Client: The target is a BOD1/SHG1 domain-containing protein from Caenorhabditis: MIVSQRNCHTENKRMSGSLVDERSIVAKVDMELKKGGTFDKLRKKATEHIKESELLQRIEKETLQKVDEIMESFSNISKEEIQRKLREYISSNHQMRNDINRQTRIELDKSWVQDTLKEEIEEKVTKQLEDMV

The starting minibinder is: VISLAFLKAVAELDDEADDEAFEEAYSIVSEEADEEMPGNTVGYLDSGDLSYLIIFLVLYRVFKKKNN

In silico complex, binder last:
């Protein structure tokens, strides 16, 4: 009888095994990104970029004008009451909040953010794989 | 939720520190976070967290200007 195995354990099947646990690597890399302060670094740099934007300059000017309006409308107003009225202004100014959210999304989608994060992820994944060998 | 220590680090991006302006801006931002943004993910790059950081920075700079 000639044995022809089409689907048995031939020597040409690729090596794929559970020795590499993708979830374990993802969890370790995630922890290293957080522990190393990668996200804090990216947030700080993104903030530096956004704070010099035309949007932030406009919003700062509009907010200053609002403080001035509050102080002109109410004589002898306390700092606490100015803060409360300004909080109400910020909370209710949906256009300002939407503009800020859009600007943060734009910044976080920029290539410098994606490339930095991708590079750090690749580096840490490679290191984790090397440590497992 | 963005930590107080990190907000202080962001405030140091401006050359002139102003503890009163910091406290005023923090008071406004922390009250909003308590009531409107449950479920922040610490340690991730979330546009919502960055948006609150930006609001803090605007308020900090506004109060610095008004205090001068």
């Amino acid at each position: 009888m000639i044995v022809s195995q089409r689907n048995c354990h031939t020597e040409n099947k690729r090596m794929s095994g559970s020795l590499v646990d993708e979830r374990s690597i993802v969890a370790k890399v995630d922890m290293e990104l957080k522990k190393g302060g990668t996200f804090d670094k990216l947030r700080k740099k993104a903030t530096e970029h956004i704070k010099e934007s035309e949007l932030l300059q406009r919003i700062e000017k509009e907010t200053l004008q609002k403080v001035d309006e509050i102080m002109e409308s109410f004589s002898n107003i306390s700092k606490e009451e100015i803060q409360r009225k300004l909080r109400e202004y910020i909370s209710s100014n949906h256009q300002m909040r939407n503009d800020i959210n859009r600007q943060t999304r734009i910044e976080l989608d920029k290539s410098w953010v994606q490339d930095t994060l991708k590079e750090e992820i690749e580096e840490k994944v490679t290191k984790q794989l090397e440590d497992m060998v | 939720v963005i930590s107080l220590a990190f907000l202080k680090a962001v405030a140091e991006l401006d050359d002139e520190a102003d503890d009163e302006a910091f406290e005023e801006a923090y008071s406004i931002v922390s009250e909003e976070a308590d009531e409107e943004m449950p479920g922040n993910t610490v340690g991730y790059l979330d546009s919502g967290d960055l948006s609150y950081l930006i609001i803090f920075l605007v308020l900090y700079r506004v109060f610095k200007k008004k205090n001068n």

Consultant: All structures and binding effects here are model predictions, not experimental findings.

Client: The first round makes I28T and L59W in the binder. I28, in helix 2, rests against the target's Q83, L86 and R87, and L59, in helix 3, also touches that L86. Does binding improve?

Consultant: No, predicted binding declines sharply, and no reliable bound arrangement emerges. Threonine may offer too little nonpolar surface, or tryptophan too much bulk, but the two effects can't be separated. We keep the starting sequence as the parent.

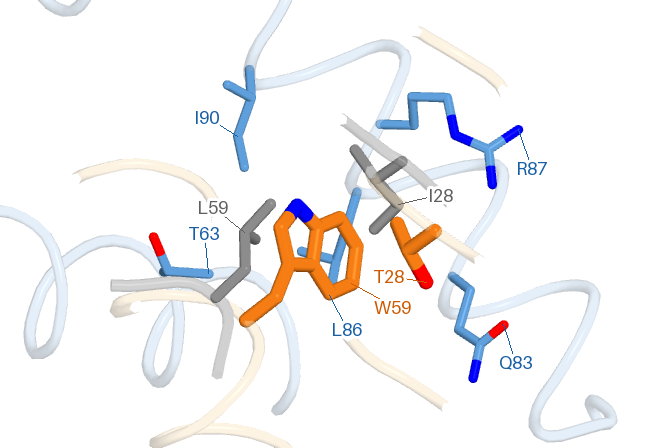
I28T and L59W near the target's Q83, L86 and R87, with old side chains gray, new ones orange and target residues blue. The close-ups each come from a single predicted structure, whose polar contacts are dashed; the text goes by what most predictions agree on, which may be fewer bonds.

Client: Evaluate F6L, in helix 1, where phenylalanine lies against the target's D40, R43 and K44. Better, worse or equivalent?

Consultant: A better binder, as modelled. Leucine keeps the target's D40 and R43, while the binder's A9 and V10 now reach the target's K44 and T47. The smaller side chain probably lets the helix settle closer. This becomes the parent sequence.

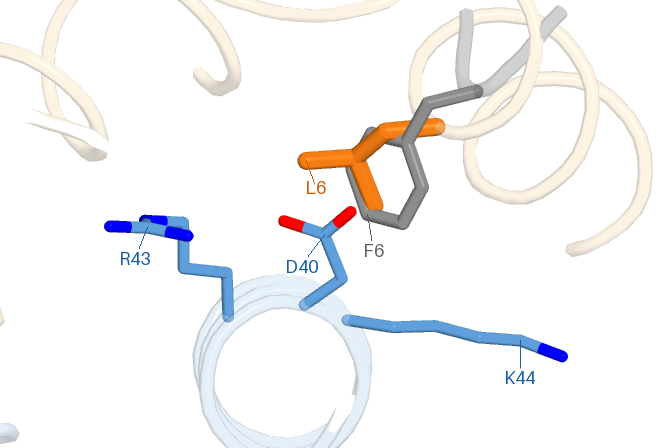
F6L beside the target's D40, R43 and K44.

Client: A5I and K8E alter two helix 1 residues with no lasting target contact. Which way does affinity move?

Consultant: Steeply downward, in the prediction. The binder's I5 meets the target's R43, but E8 sits near the target's similarly negative D40, and the binder's L6 and A9 lose their contacts. Repulsion or added bulk may dislodge the helix. Neither change is kept.

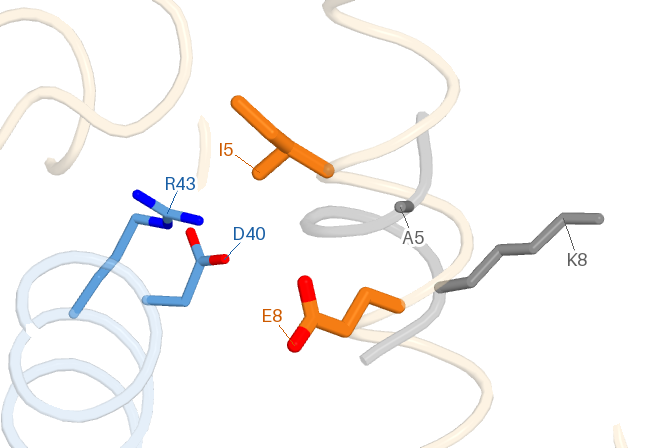
A5I and K8E with the target's D40 and R43.

Client: Next are E31S and E32L, in helix 2. The glutamates form salt bridges with the target's R87 and R97, respectively. Does this undermine what the parent sequence does well?

Consultant: No, it is predicted to build on it. S31 hydrogen-bonds to the target's R87, and L32 nestles against that arginine and the target's S91. The binder's I55 also gains contact with the target's R97. Close packing may be worth more here than exposed salt bridges, though this round can't apportion credit. Both changes enter the parent sequence.

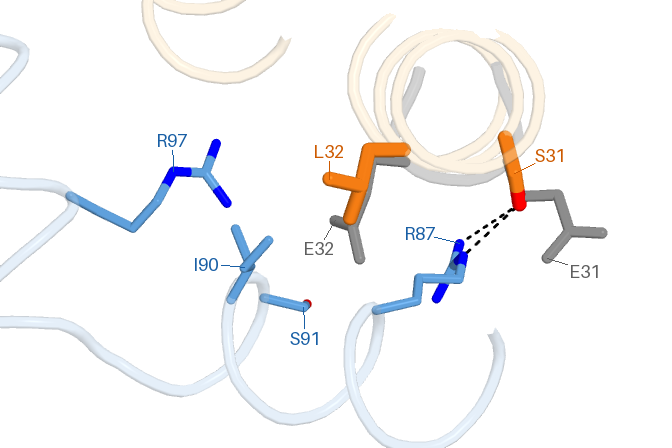
E31S and E32L among the target's R87, I90, S91 and R97.

Client: Now L59M, where the binder's leucine touches the target's L86 and I90. Up, down or flat?

Consultant: Flat, by the model. Methionine keeps the target's I90 and trades L86 for T63. A flexible nonpolar side chain of similar size apparently serves equally well. Leucine stays.

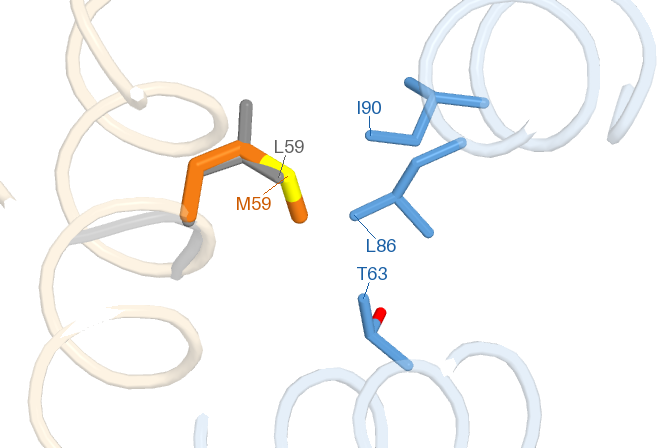
L59M with the target's T63, L86 and I90.

Client: Take Y44R and R61K. Y44, in a binder loop, hydrogen-bonds to the target's D30, touches K34 and F39, and makes a backbone hydrogen bond with R43. The binder's R61, in helix 3, bonds to the target's K51 backbone and pairs with E60. Is binding improved?

Consultant: No, computed binding is on a par. R44 retains only the backbone bond, while K61 preserves the salt bridge to the target's E60 and touches its L56. The tyrosine ring seems dispensable, at least in this pairing. The parent sequence stands.

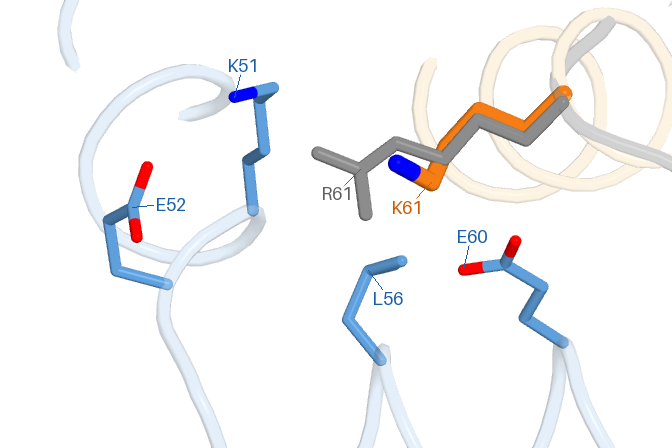
R61K near the target's K51, L56 and E60.

Client: How do you rate E35R? This helix 2 glutamate forms a salt bridge with the target's R87.

Consultant: Equivalent, in the prediction. Arginine puts positive charge near the target's R87 but pairs with the neighboring E88. Having partners of both signs available probably makes the reversal tolerable. We keep E35.

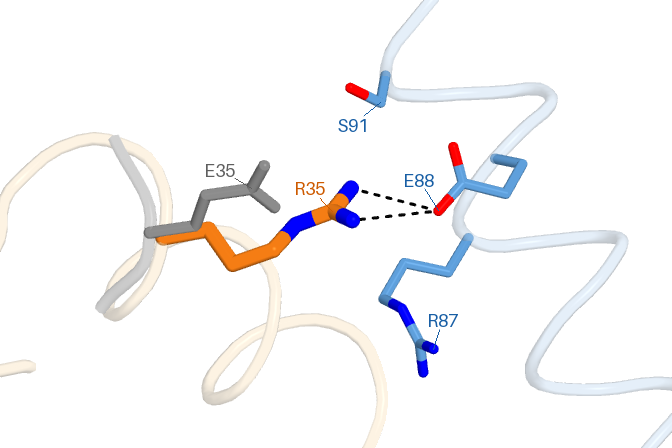
E35R beside the target's R87 and E88.

Client: Consider V10S with Y44W. The binder's V10 rests on the target's T47, and Y44 still meets the target's D30, K34, F39 and R43. Where does affinity go?

Consultant: Downward, as modelled. S10 makes no stable contact, and W44 keeps the target's F39 and R43 but loses D30 and K34. Since arginine at 44 shed those contacts without evident cost, I suspect the missing valine, although tryptophan's bulk could contribute. Both are discarded.

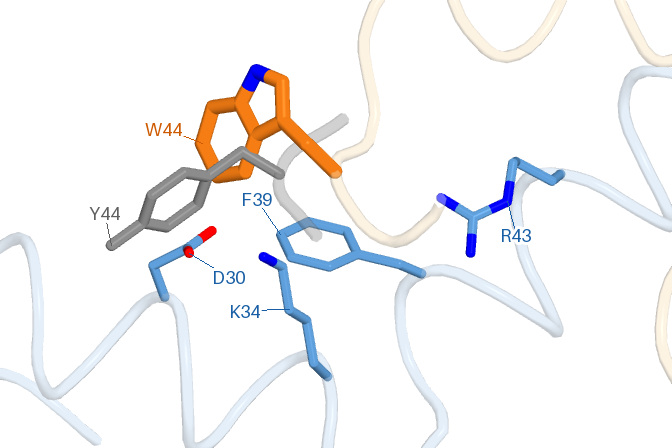
Y44W with the target's D30, K34, F39 and R43.

Client: What about A9I and V10K? These helix 1 residues touch the target's K44 and T47, respectively. Do the changes undermine the parent sequence?

Consultant: Yes, the prediction is far worse, and the binder shifts position. I9 lands on the target's D30, L33 and I121, and K10 pairs with its D109. The binder's L6 loses its contacts. The larger side chains probably can't fit the original close approach, so we keep neither.

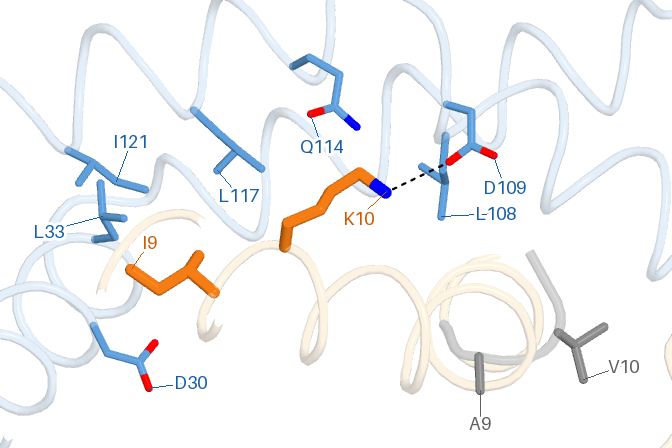
A9I and V10K, with the old binder overlaid on the new pose, near the target's D30, L33, D109 and I121.

Client: Now V10A and L13E. V10 touches the target's T47, while L13, also in helix 1, spans the target's K44, T47, E48 and K51. Binding up, down or flat?

Consultant: Down, by prediction. A10 merely grazes the target's K51. E13 forms salt bridges with the target's K44 and K51, but sits near its negative E48. Both changes give up contact with the target's T47, and the new charge pairs apparently don't compensate. The parent sequence is unchanged.

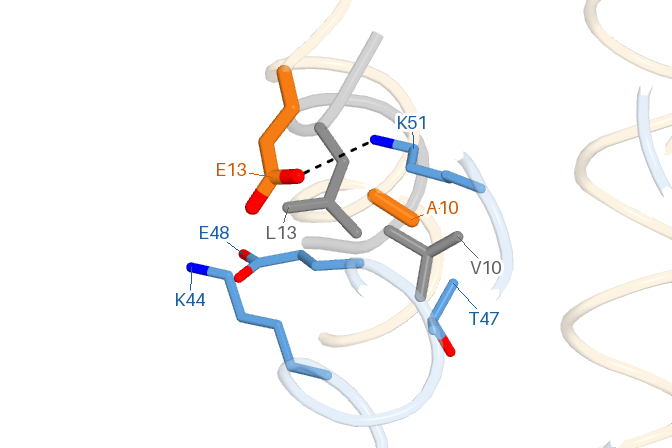
V10A and L13E facing the target's K44, T47, E48 and K51.

Client: I55A shortens a helix 3 residue lying against the target's I90 and R97. Does binding improve?

Consultant: No, modelled binding declines. Alanine holds neither contact, even though the binder's L32 now reaches the target's I90. As a lone change, this suggests that the site needs enough nonpolar bulk to fill the space. Isoleucine stays.

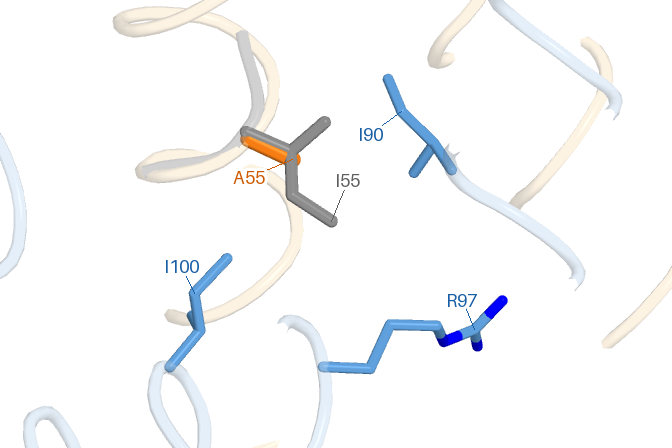
I55A near the target's I90 and R97.

Client: Evaluate D46E, at a binder loop position that only brushes the target's L108.

Consultant: Equivalent, as computed. Glutamate is just as marginal a contact, so the extra length seems to find nothing useful. We retain D46.

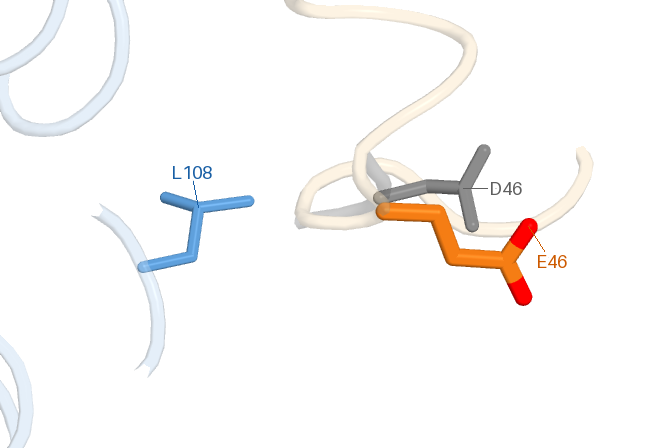
D46E beside the target's L108.

Client: L50S replaces a helix 3 leucine touching the target's R43, A46, T104 and L108. Which way does affinity move?

Consultant: It is predicted to stay put. Serine keeps only the target's T104, and helix 1 loses some contacts too. The binder's D49 and I54 gain packing against the target's R43 and L56, but the contacts don't really explain this tolerance. The parent sequence keeps leucine.

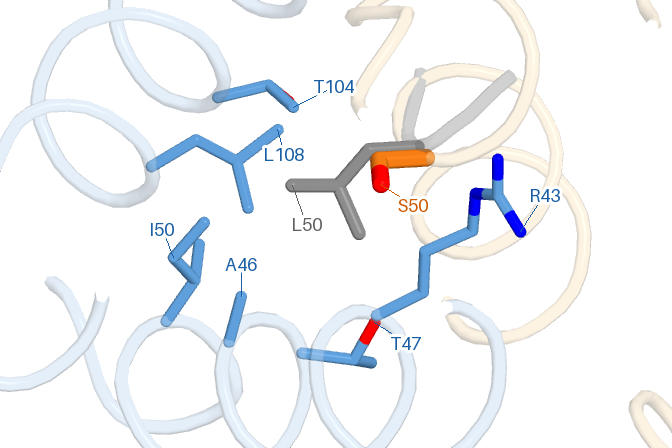
L50S among the target's R43, A46, T104 and L108.

Client: S31E restores the binder's original glutamate, where serine hydrogen-bonds to the target's R87. Does that undermine the parent sequence?

Consultant: No, it keeps pace in the model, with the salt bridge to the target's R87 restored. Because either residue serves beside L32, the earlier gain probably comes mainly from E32L. S31 stays.

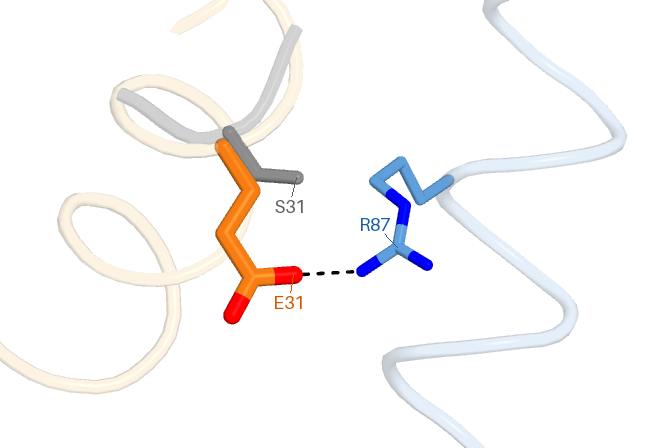
S31E with the target's R87.

Client: And L13F, where the binder's leucine covers the target's K44, T47, E48 and K51? Up, down or flat?

Consultant: Flat, in the prediction. Phenylalanine covers the same residues. Together with the glutamate variant, this suggests a preference for a nonpolar group lying along the carbon portions of these polar side chains. We keep L13.

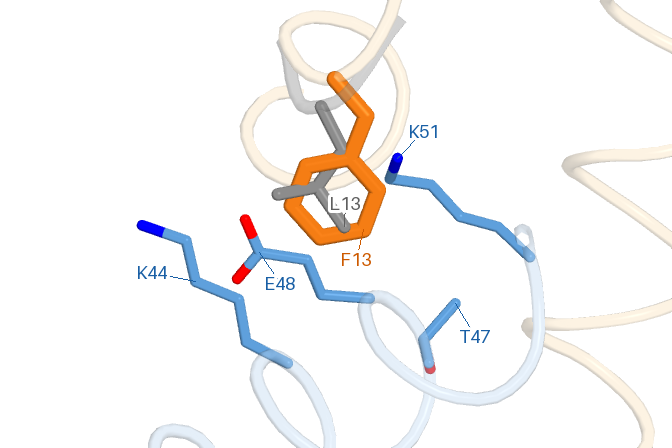
L13F against the target's K44, T47, E48 and K51.

Client: Take S51Q and R61D, both in helix 3. S51 hydrogen-bonds to the target's N101, and R61 engages the target's E60 and K51 backbone. Is binding improved?

Consultant: No, predicted binding falls. Q51 bonds to the target's R97 instead, and D61 faces the target's E60 with the same charge. Lysine's earlier tolerance at 61 points toward the charge reversal, though glutamine may share responsibility. Neither is carried forward.

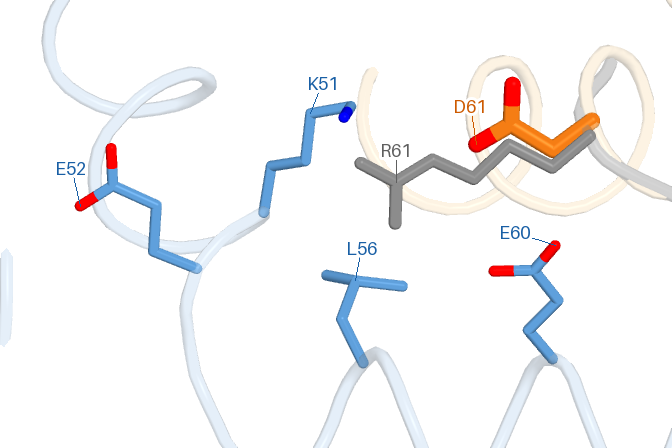
R61D near the target's K51 and E60.

Client: How do you rate E36D with D46S? The binder's E36, in helix 2, pairs with the target's R97, and D46 hardly reaches the target's L108.

Consultant: Equivalent, as modelled. D36 maintains the salt bridge and S46 remains peripheral, so the shorter acid apparently still reaches its partner. The parent sequence stands.

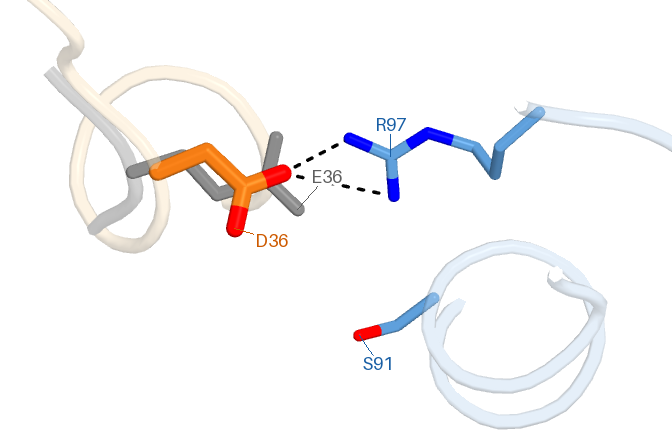
E36D with the target's S91 and R97.

Client: Which design is best overall?

Consultant: The one carrying F6L, E31S and E32L. It is predicted to bind far better than the start, with a confidently modelled interface: VISLALLKAVAELDDEADDEAFEEAYSIVSSLADEEMPGNTVGYLDSGDLSYLIIFLVLYRVFKKKNN

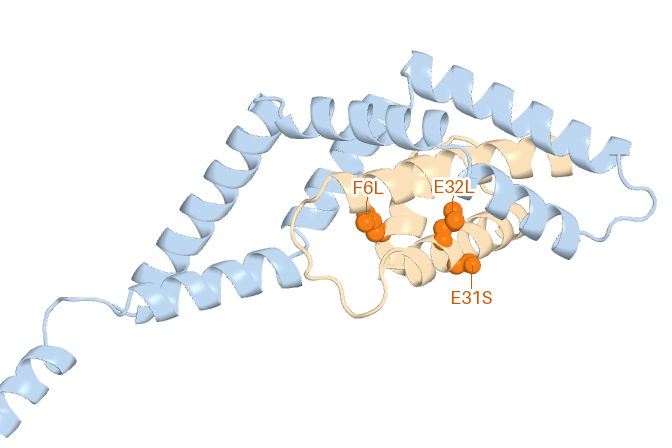
The final complex, with the target pale blue, the binder pale orange and side chains that differ from the start as orange spheres.

Client: What does this target want from a binder?

Consultant: The predictions favor well-fitted nonpolar side chains, even beside charged target residues. Along the target's D40 to K51 stretch, that means binder leucine over phenylalanine at 6, and leucine or phenylalanine at 13. A9 and V10 look worth keeping, though they only change in pairs.

Around the target's L86, R87, I90 and R97, the predictions favor binder L32, I55, and leucine or methionine at 59, probably supported by I28. Binder position 61 appears to want a positive charge for the target's E60, and either acid at 36 pairs with the target's R97. Binder positions 31, 35, 46 and 50 tolerate the alternatives tried.

The clearest thing to avoid is shrinking the binder's I55. Paired changes also warn against crowding helix 1, placing acids near the target's D40, E48 or E60, and combining threonine at binder position 28 with tryptophan at 59.